The starting design is a 118-residue nanobody: EVQLVESGGGLVQPGGSLTLSCAASGSTFILYYMAWYRQAPGKKRELVAGILDDGLPAYMDSVKGRFTISRDNAKNSVYLQMNSLRAEDTAVYYCAARLSRSDGRLYWGQGTLVTVSS

Its target is a phage XkdN-like protein: MLITGDMLLENSKKINSDKREKIKIYIKELDGDLECELLNKEDYLDLILSKEKDKDLEVIYNSCSIFRDDRLIEKLGCKSNPVSVVSKVLKDPTIYRLADLILVASGYGEKDLVSIVEETKN

Every structure and outcome here is computed, not measured. Residues are numbered sequentially along each chain, and all replacements are in the binder.

The binder's three CDR loops gather around a target helix. Binder Tyr33, Leu52, Leu56 and Ala58 cover the helix's Leu101, while binder Tyr33 and Arg98 meet its Val104. Binder Asp53 and Asp54 form salt bridges with target Arg97, as binder Arg101 does with target Asp100. Alongside, binder Tyr59 and Asp61 pair backbone to backbone with a target strand.

## Trial 1

Is binding preserved with methionine in place of Arg98 and serine in place of Gly104?

Prediction: Preserved and improved, making this the running best. In CDR3, Met98 still rests on target Val104, and Ser104 settles against target Gly109. An uncharged chain may suit the valine better, but either replacement could be responsible.

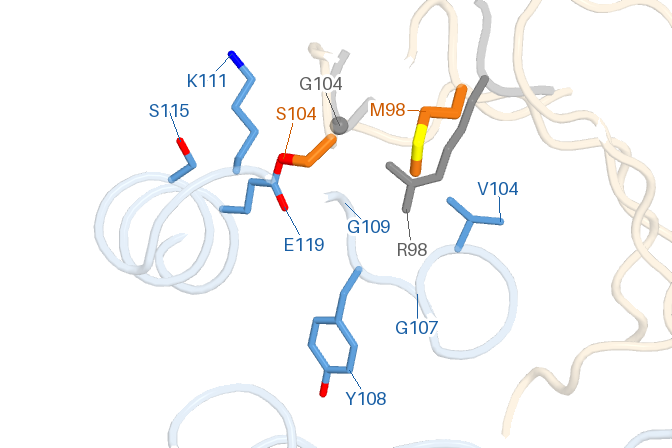
Met98 and Ser104 near target Val104 and Gly109, with old side chains gray, new ones orange and target residues blue. Dashes in these pictures mark polar contacts in a single prediction; a bond that most other predictions lack is treated as absent in the text.

## Trial 2

With tryptophan in place of Tyr33, valine in place of Leu52, lysine in place of Arg101 and threonine in place of Ser102, would binding remain the same?

Prediction: No, it would fall sharply, and no reliable pose emerges. Binder Tyr33 and Leu52 normally cover target Leu101, and binder Arg101 bridges target Asp100 and Glu110, so both packing and charge pairing may suffer.

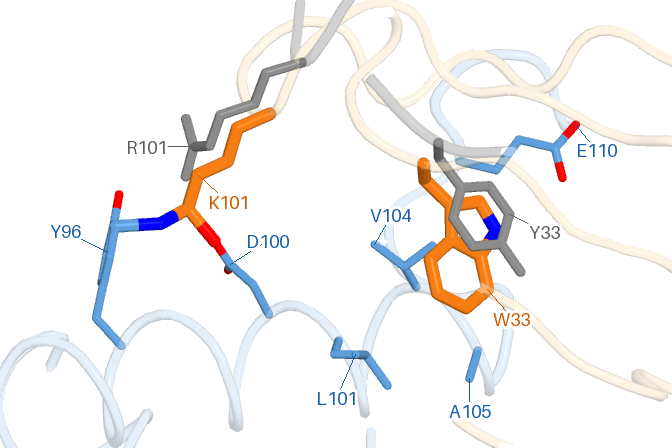
Lys101 and Trp33 near target Asp100, Leu101 and Val104.

## Trial 3

Do serine in place of Asp53 and leucine in place of Arg101 leave binding better or worse?

Prediction: Far worse, with no dependable placement. Neither neutral side chain can keep the salt bridges to target Arg97, Asp100 or Glu110, a likely cause.

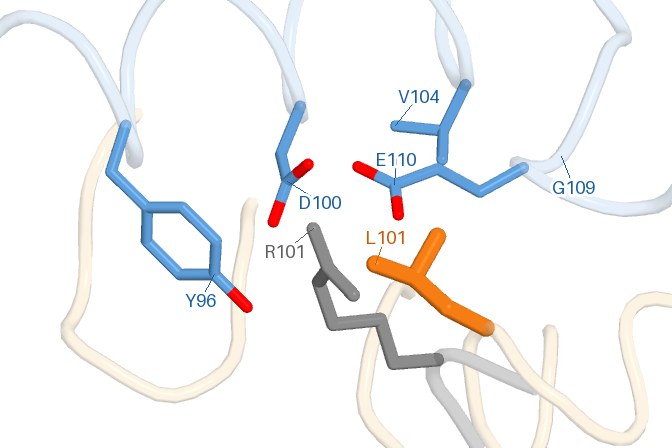
Leu101 of the binder, overlaid on the earlier pose, near target Asp100 and Glu110.

## Trial 4

Is binding preserved with phenylalanine in place of Tyr33 and arginine in place of Met98?

Prediction: No, it is greatly reduced, and the pose is uncertain. Both positions ordinarily touch target Val104. The starting design accommodates Arg98, which casts suspicion on the lost tyrosine hydroxyl without isolating it.

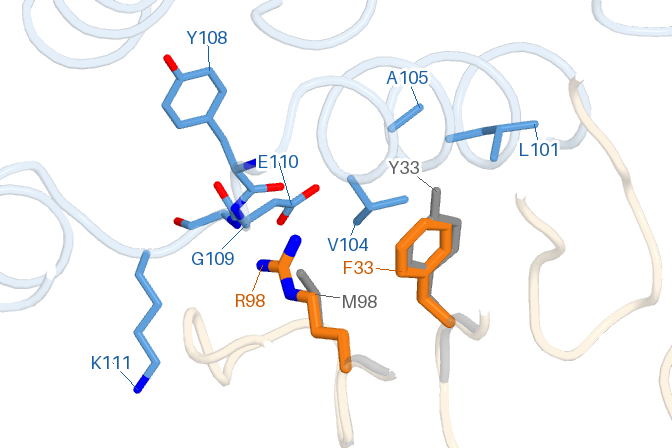
Phe33 and Arg98, overlaid on the earlier pose, near target Leu101 and Val104.

## Trial 5

If phenylalanine in place of Asp53 and threonine in place of Arg101 were the only differences from the running best, would binding remain the same?

Prediction: No, it would drop steeply, without a settled pose. Different side chains remove the same charges as in trial 3, suggesting that at least one of those charges matters.

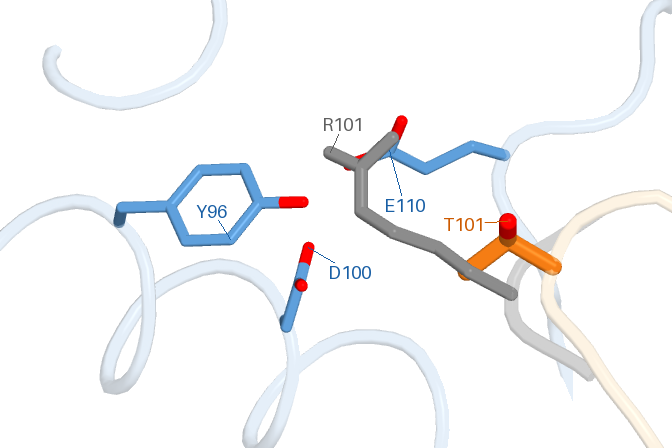
Thr101, overlaid on the earlier pose, near target Asp100 and Glu110.

## Trial 6

Does alanine in place of Pro57 leave binding better or worse?

Prediction: Far better, and Ala57 joins the running best. Both residues only graze target Lys24, Ile25, Tyr26 and Leu101, but neighboring binder Ala58 gains contact with target Ile23. Removing proline's rigid ring may let CDR2 lie more comfortably along the strand.

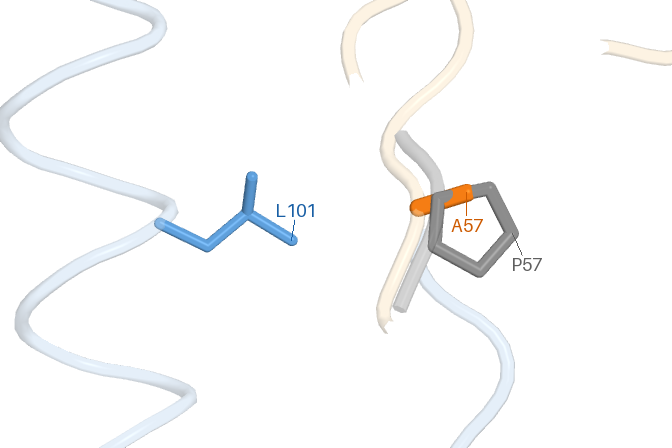
Ala57 near target Leu101.

## Trial 7

Is binding preserved with valine in place of Leu56 and aspartate in place of Tyr59?

Prediction: No, it is much reduced, with no trustworthy pose. Valine may be too short to reach target Ile25, Arg97 and Leu101 as leucine does, while aspartate adds charge where the binder's backbone pairs with target Lys24.

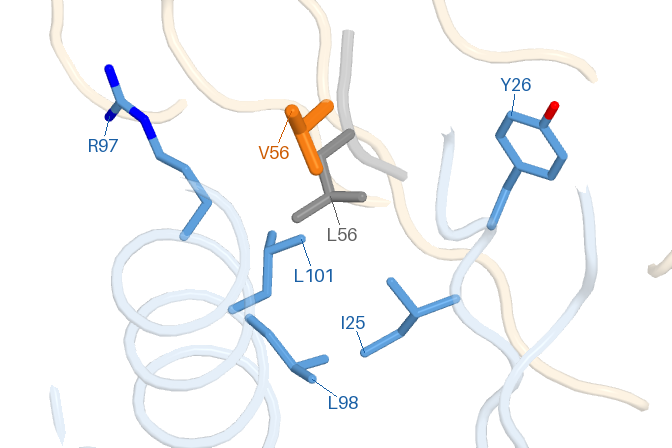
Val56 near target Ile25, Arg97 and Leu101.

## Trial 8

If tyrosine in place of Leu52 were the only difference, would binding remain the same?

Prediction: No, it would decrease greatly, leaving the placement unclear. This CDR2 leucine fits against target Arg97 and Leu101, where a large aromatic ring probably lacks room.

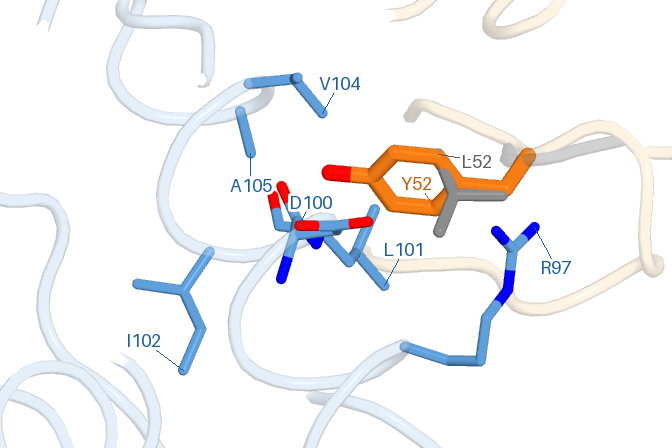
Tyr52, overlaid on the earlier pose, near target Arg97 and Leu101.

## Trial 9

Do methionine in place of Tyr33 and glutamine in place of Asp54 leave binding better or worse?

Prediction: Far worse, with no convincing pose. The binder gives up a ring against target Val104 and a charge paired with target Arg97, and either loss could matter.

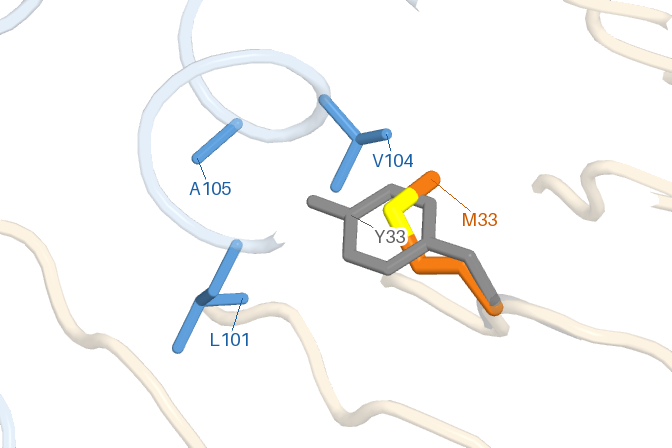
Met33, overlaid on the earlier pose, near target Leu101 and Val104.

## Trial 10

Is binding preserved with tyrosine in place of Leu52 and glutamate in place of Ser102?

Prediction: No, it falls sharply, and the pose is unresolved. Binder Ser102 has no consistent contact to lose, and trial 8 suggests that the tyrosine alone is enough to explain this.

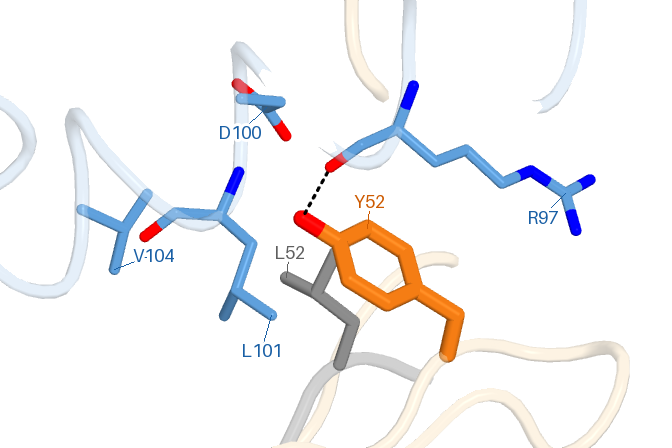
Tyr52 near target Arg97 and Leu101.

## Trial 11

With phenylalanine in place of Tyr32, glutamine in place of Met98, lysine in place of Arg105 and arginine in place of Leu106, would binding remain the same?

Prediction: No, it would increase, and all four carry forward. In CDR1, Phe32 trades a hydrogen bond to target Asp100 for packing against that residue and target Val104. Binder Gln98 keeps touching the valine, and Arg106 adds a hydrogen bond to its backbone. Binder Lys105 has no regular partner, and Leu47 leaves target Ala105. The individual contributions cannot be separated.

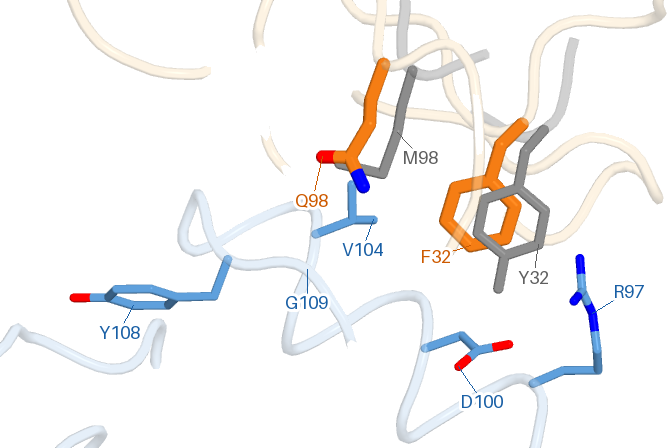
Phe32 and Gln98 near target Asp100 and Val104.

## Trial 12

Do tyrosine in place of Phe32 and alanine in place of Ser104 leave binding better or worse?

Prediction: Far worse. Tyrosine regains the hydrogen bond to target Asp100, but it and binder Gln98 lose target Val104. Alanine shifts to target Gly109 and Glu110, giving up serine's contact with target Tyr108 and hydrogen bond to Asp112. Binder Arg101 also loses target Glu110. New contacts from binder Lys105 and Arg106 apparently cannot compensate.

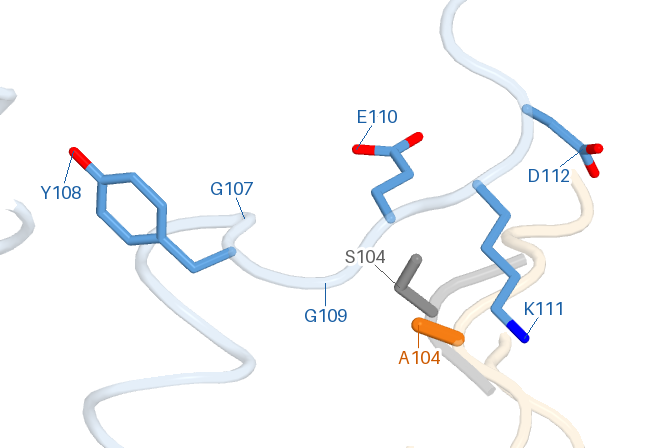
Ala104 near target Tyr108, Gly109 and Asp112.

## Trial 13

Is binding preserved with glutamate in place of Asp54, arginine in place of Ala57, tyrosine in place of Arg101 and glycine in place of Ser104?

Prediction: No, it is greatly reduced. Binder Arg57 pairs its backbone with target Tyr26, and Tyr101 finds new partners, including target Tyr44. However, salt bridges from binder positions 54 and 101 vanish, as does the hydrogen bond to target Asp112, and these losses may outweigh the gains.

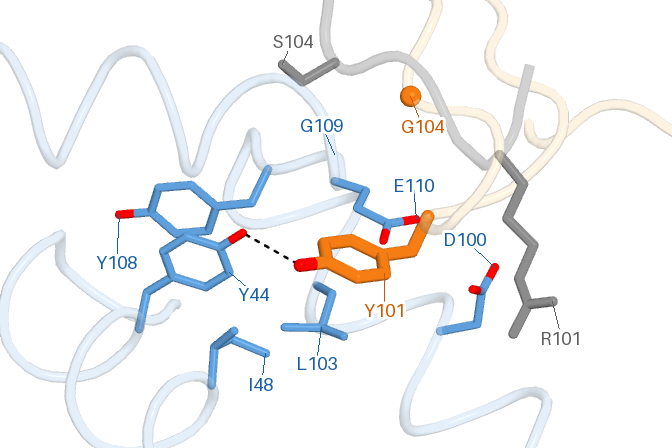
Tyr101 and Gly104 near target Tyr44, Asp100 and Glu110.

## Trial 14

With serine in place of Arg101 and proline in place of Ser102, would binding remain the same?

Prediction: No, it would drop steeply, with no clear pose. Serine cannot form salt bridges to target Asp100 and Glu110. Proline, lacking an amide hydrogen, may disturb the backbone bond that binder Ser102 now makes with target Lys111.

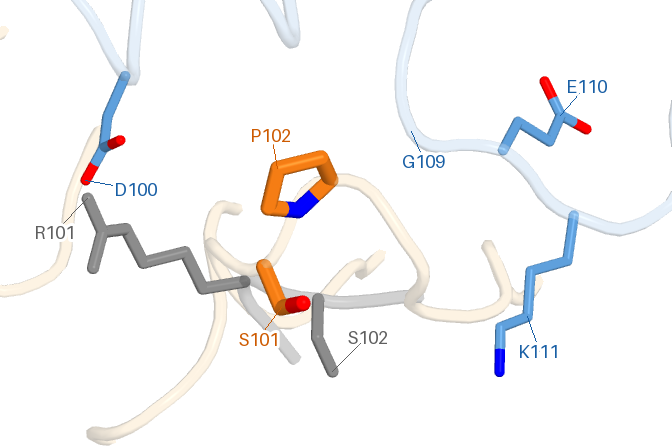
Ser101 and Pro102 near target Asp100, Glu110 and Lys111.

## Trial 15

Do glutamate in place of Ala57 and threonine in place of Arg106 leave binding better or worse?

Prediction: Worse. Glutamate, like alanine, only brushes the target. Threonine loses the hydrogen bond to target Val104's backbone, a plausible cause, although binder Leu47 regains target Ala105.

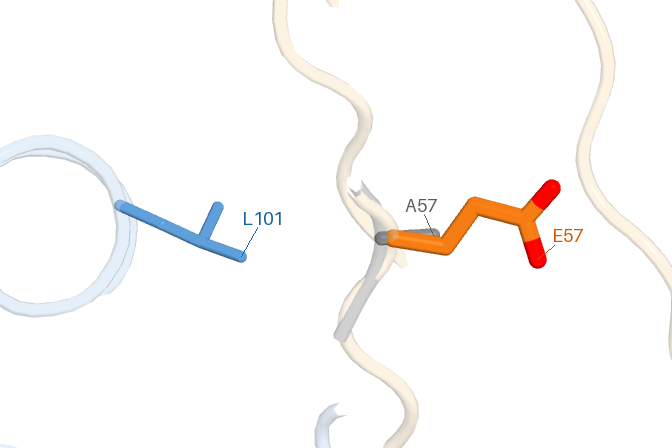
Glu57 near target Leu101.

## Trial 16

Is binding preserved with tryptophan in place of Ala57 and lysine in place of Arg101?

Prediction: No, it is reduced. Lysine keeps the salt bridges to target Asp100 and Glu110, and tryptophan hardly engages the target. The contacts do not clearly explain the decline.

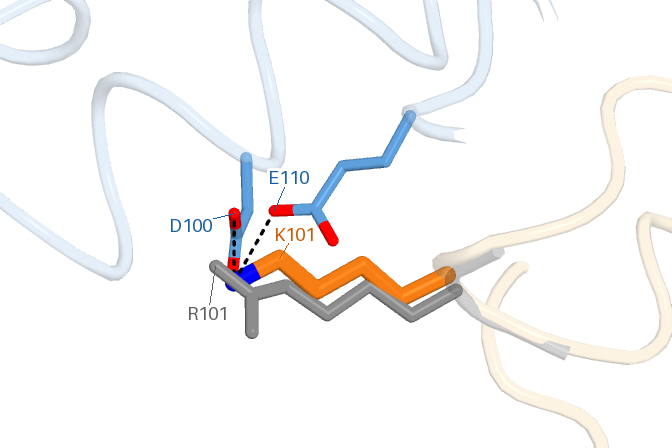
Lys101 near target Asp100 and Glu110.

## Trial 17

With isoleucine in place of Leu52, phenylalanine in place of both Ala57 and Tyr59, and methionine in place of Arg106, would binding remain the same?

Prediction: No, it would decrease greatly. Binder Phe59 keeps its backbone bond and Phe57 gains one to target Tyr26, but binder Ile52 and Asp54 lose their hold on target Arg97. Binder Phe32 and Met106 likewise loosen from target Val104. Extra strand pairing seems a poor exchange for these helix contacts.

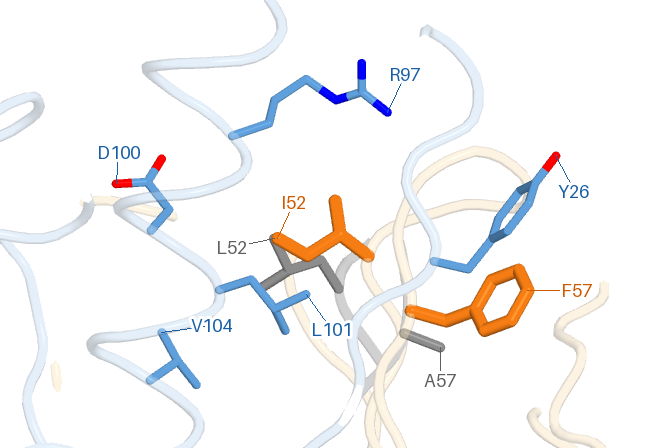
Phe57 and Ile52 near target Tyr26, Arg97 and Leu101.

## Trial 18

Do tyrosine in place of Ala58 and glutamine in place of Tyr59 leave binding better or worse?

Prediction: Far worse, without a reliable placement. Binder Ala58 tucks among target Ile23, Ile25 and Leu101, probably too tight a space for tyrosine. Glutamine could retain the backbone bond to target Lys24, though its effect is not isolated.

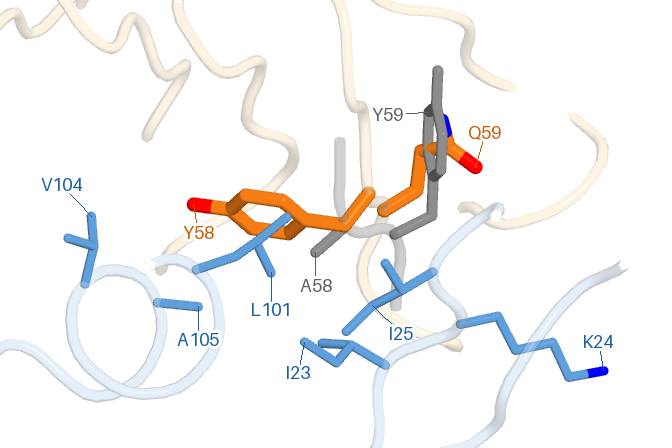
Tyr58 and Gln59 near target Ile23, Lys24 and Ile25.

## Trial 19

Is binding preserved with glutamate in place of Ser102 and asparagine in place of Ser104?

Prediction: Yes, essentially preserved, and the running best stays unchanged. Glutamate keeps the backbone bond to target Lys111 and asparagine still hydrogen-bonds to target Asp112, which may explain the tolerance.

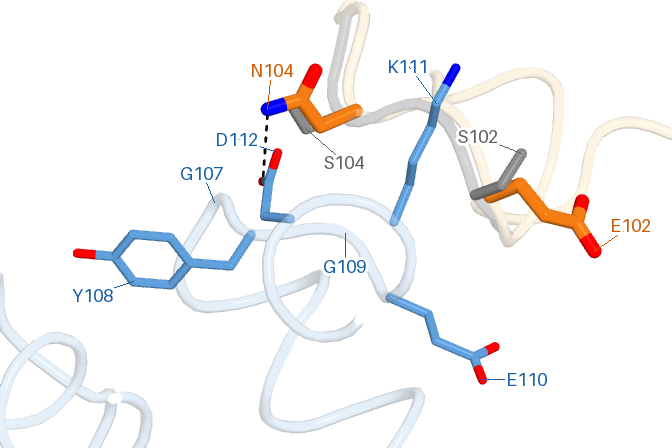
Asn104 and Glu102 near target Lys111 and Asp112.

## What the target favors

The overall best comes from trial 11 and is predicted to bind far better than the start, with a confidently modeled interface. It carries Phe32, Ala57, Gln98, Ser104, Lys105 and Arg106: EVQLVESGGGLVQPGGSLTLSCAASGSTFILFYMAWYRQAPGKKRELVAGILDDGLAAYMDSVKGRFTISRDNAKNSVYLQMNSLRAEDTAVYYCAAQLSRSDSKRYWGQGTLVTVSS

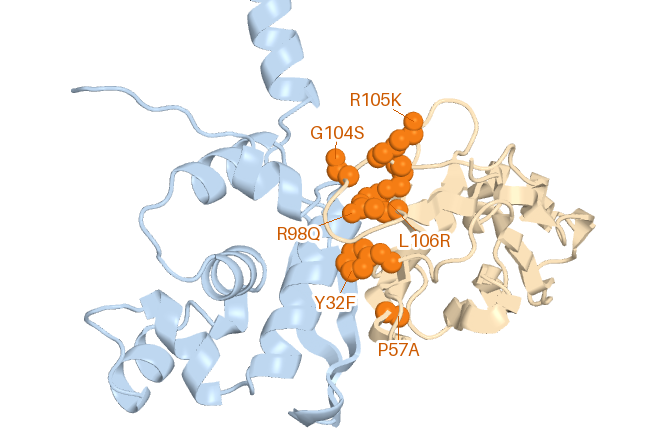
The final complex, with the target pale blue, the binder pale orange and side chains that differ from the start as orange spheres.

The predictions favor a close-fitting cover over target Leu101 and Val104: binder Phe32 and Tyr33, leucines at 52 and 56, and a small residue at 58. Around it they favor complementary charges, with binder Asp53 and Asp54 facing target Arg97, and binder Arg101 between target Asp100 and Glu110. Hydrogen bonds complete the interface, from the binder's backbone at 59 and 102, serine or asparagine at 104, and arginine at 106.

The clearest lessons, each from a lone replacement, are to prefer alanine to proline at binder position 57 and to avoid tyrosine at 52. Combined replacements also argue against bulk at 58, removing the paired charges, or trading helix contacts for new ones elsewhere.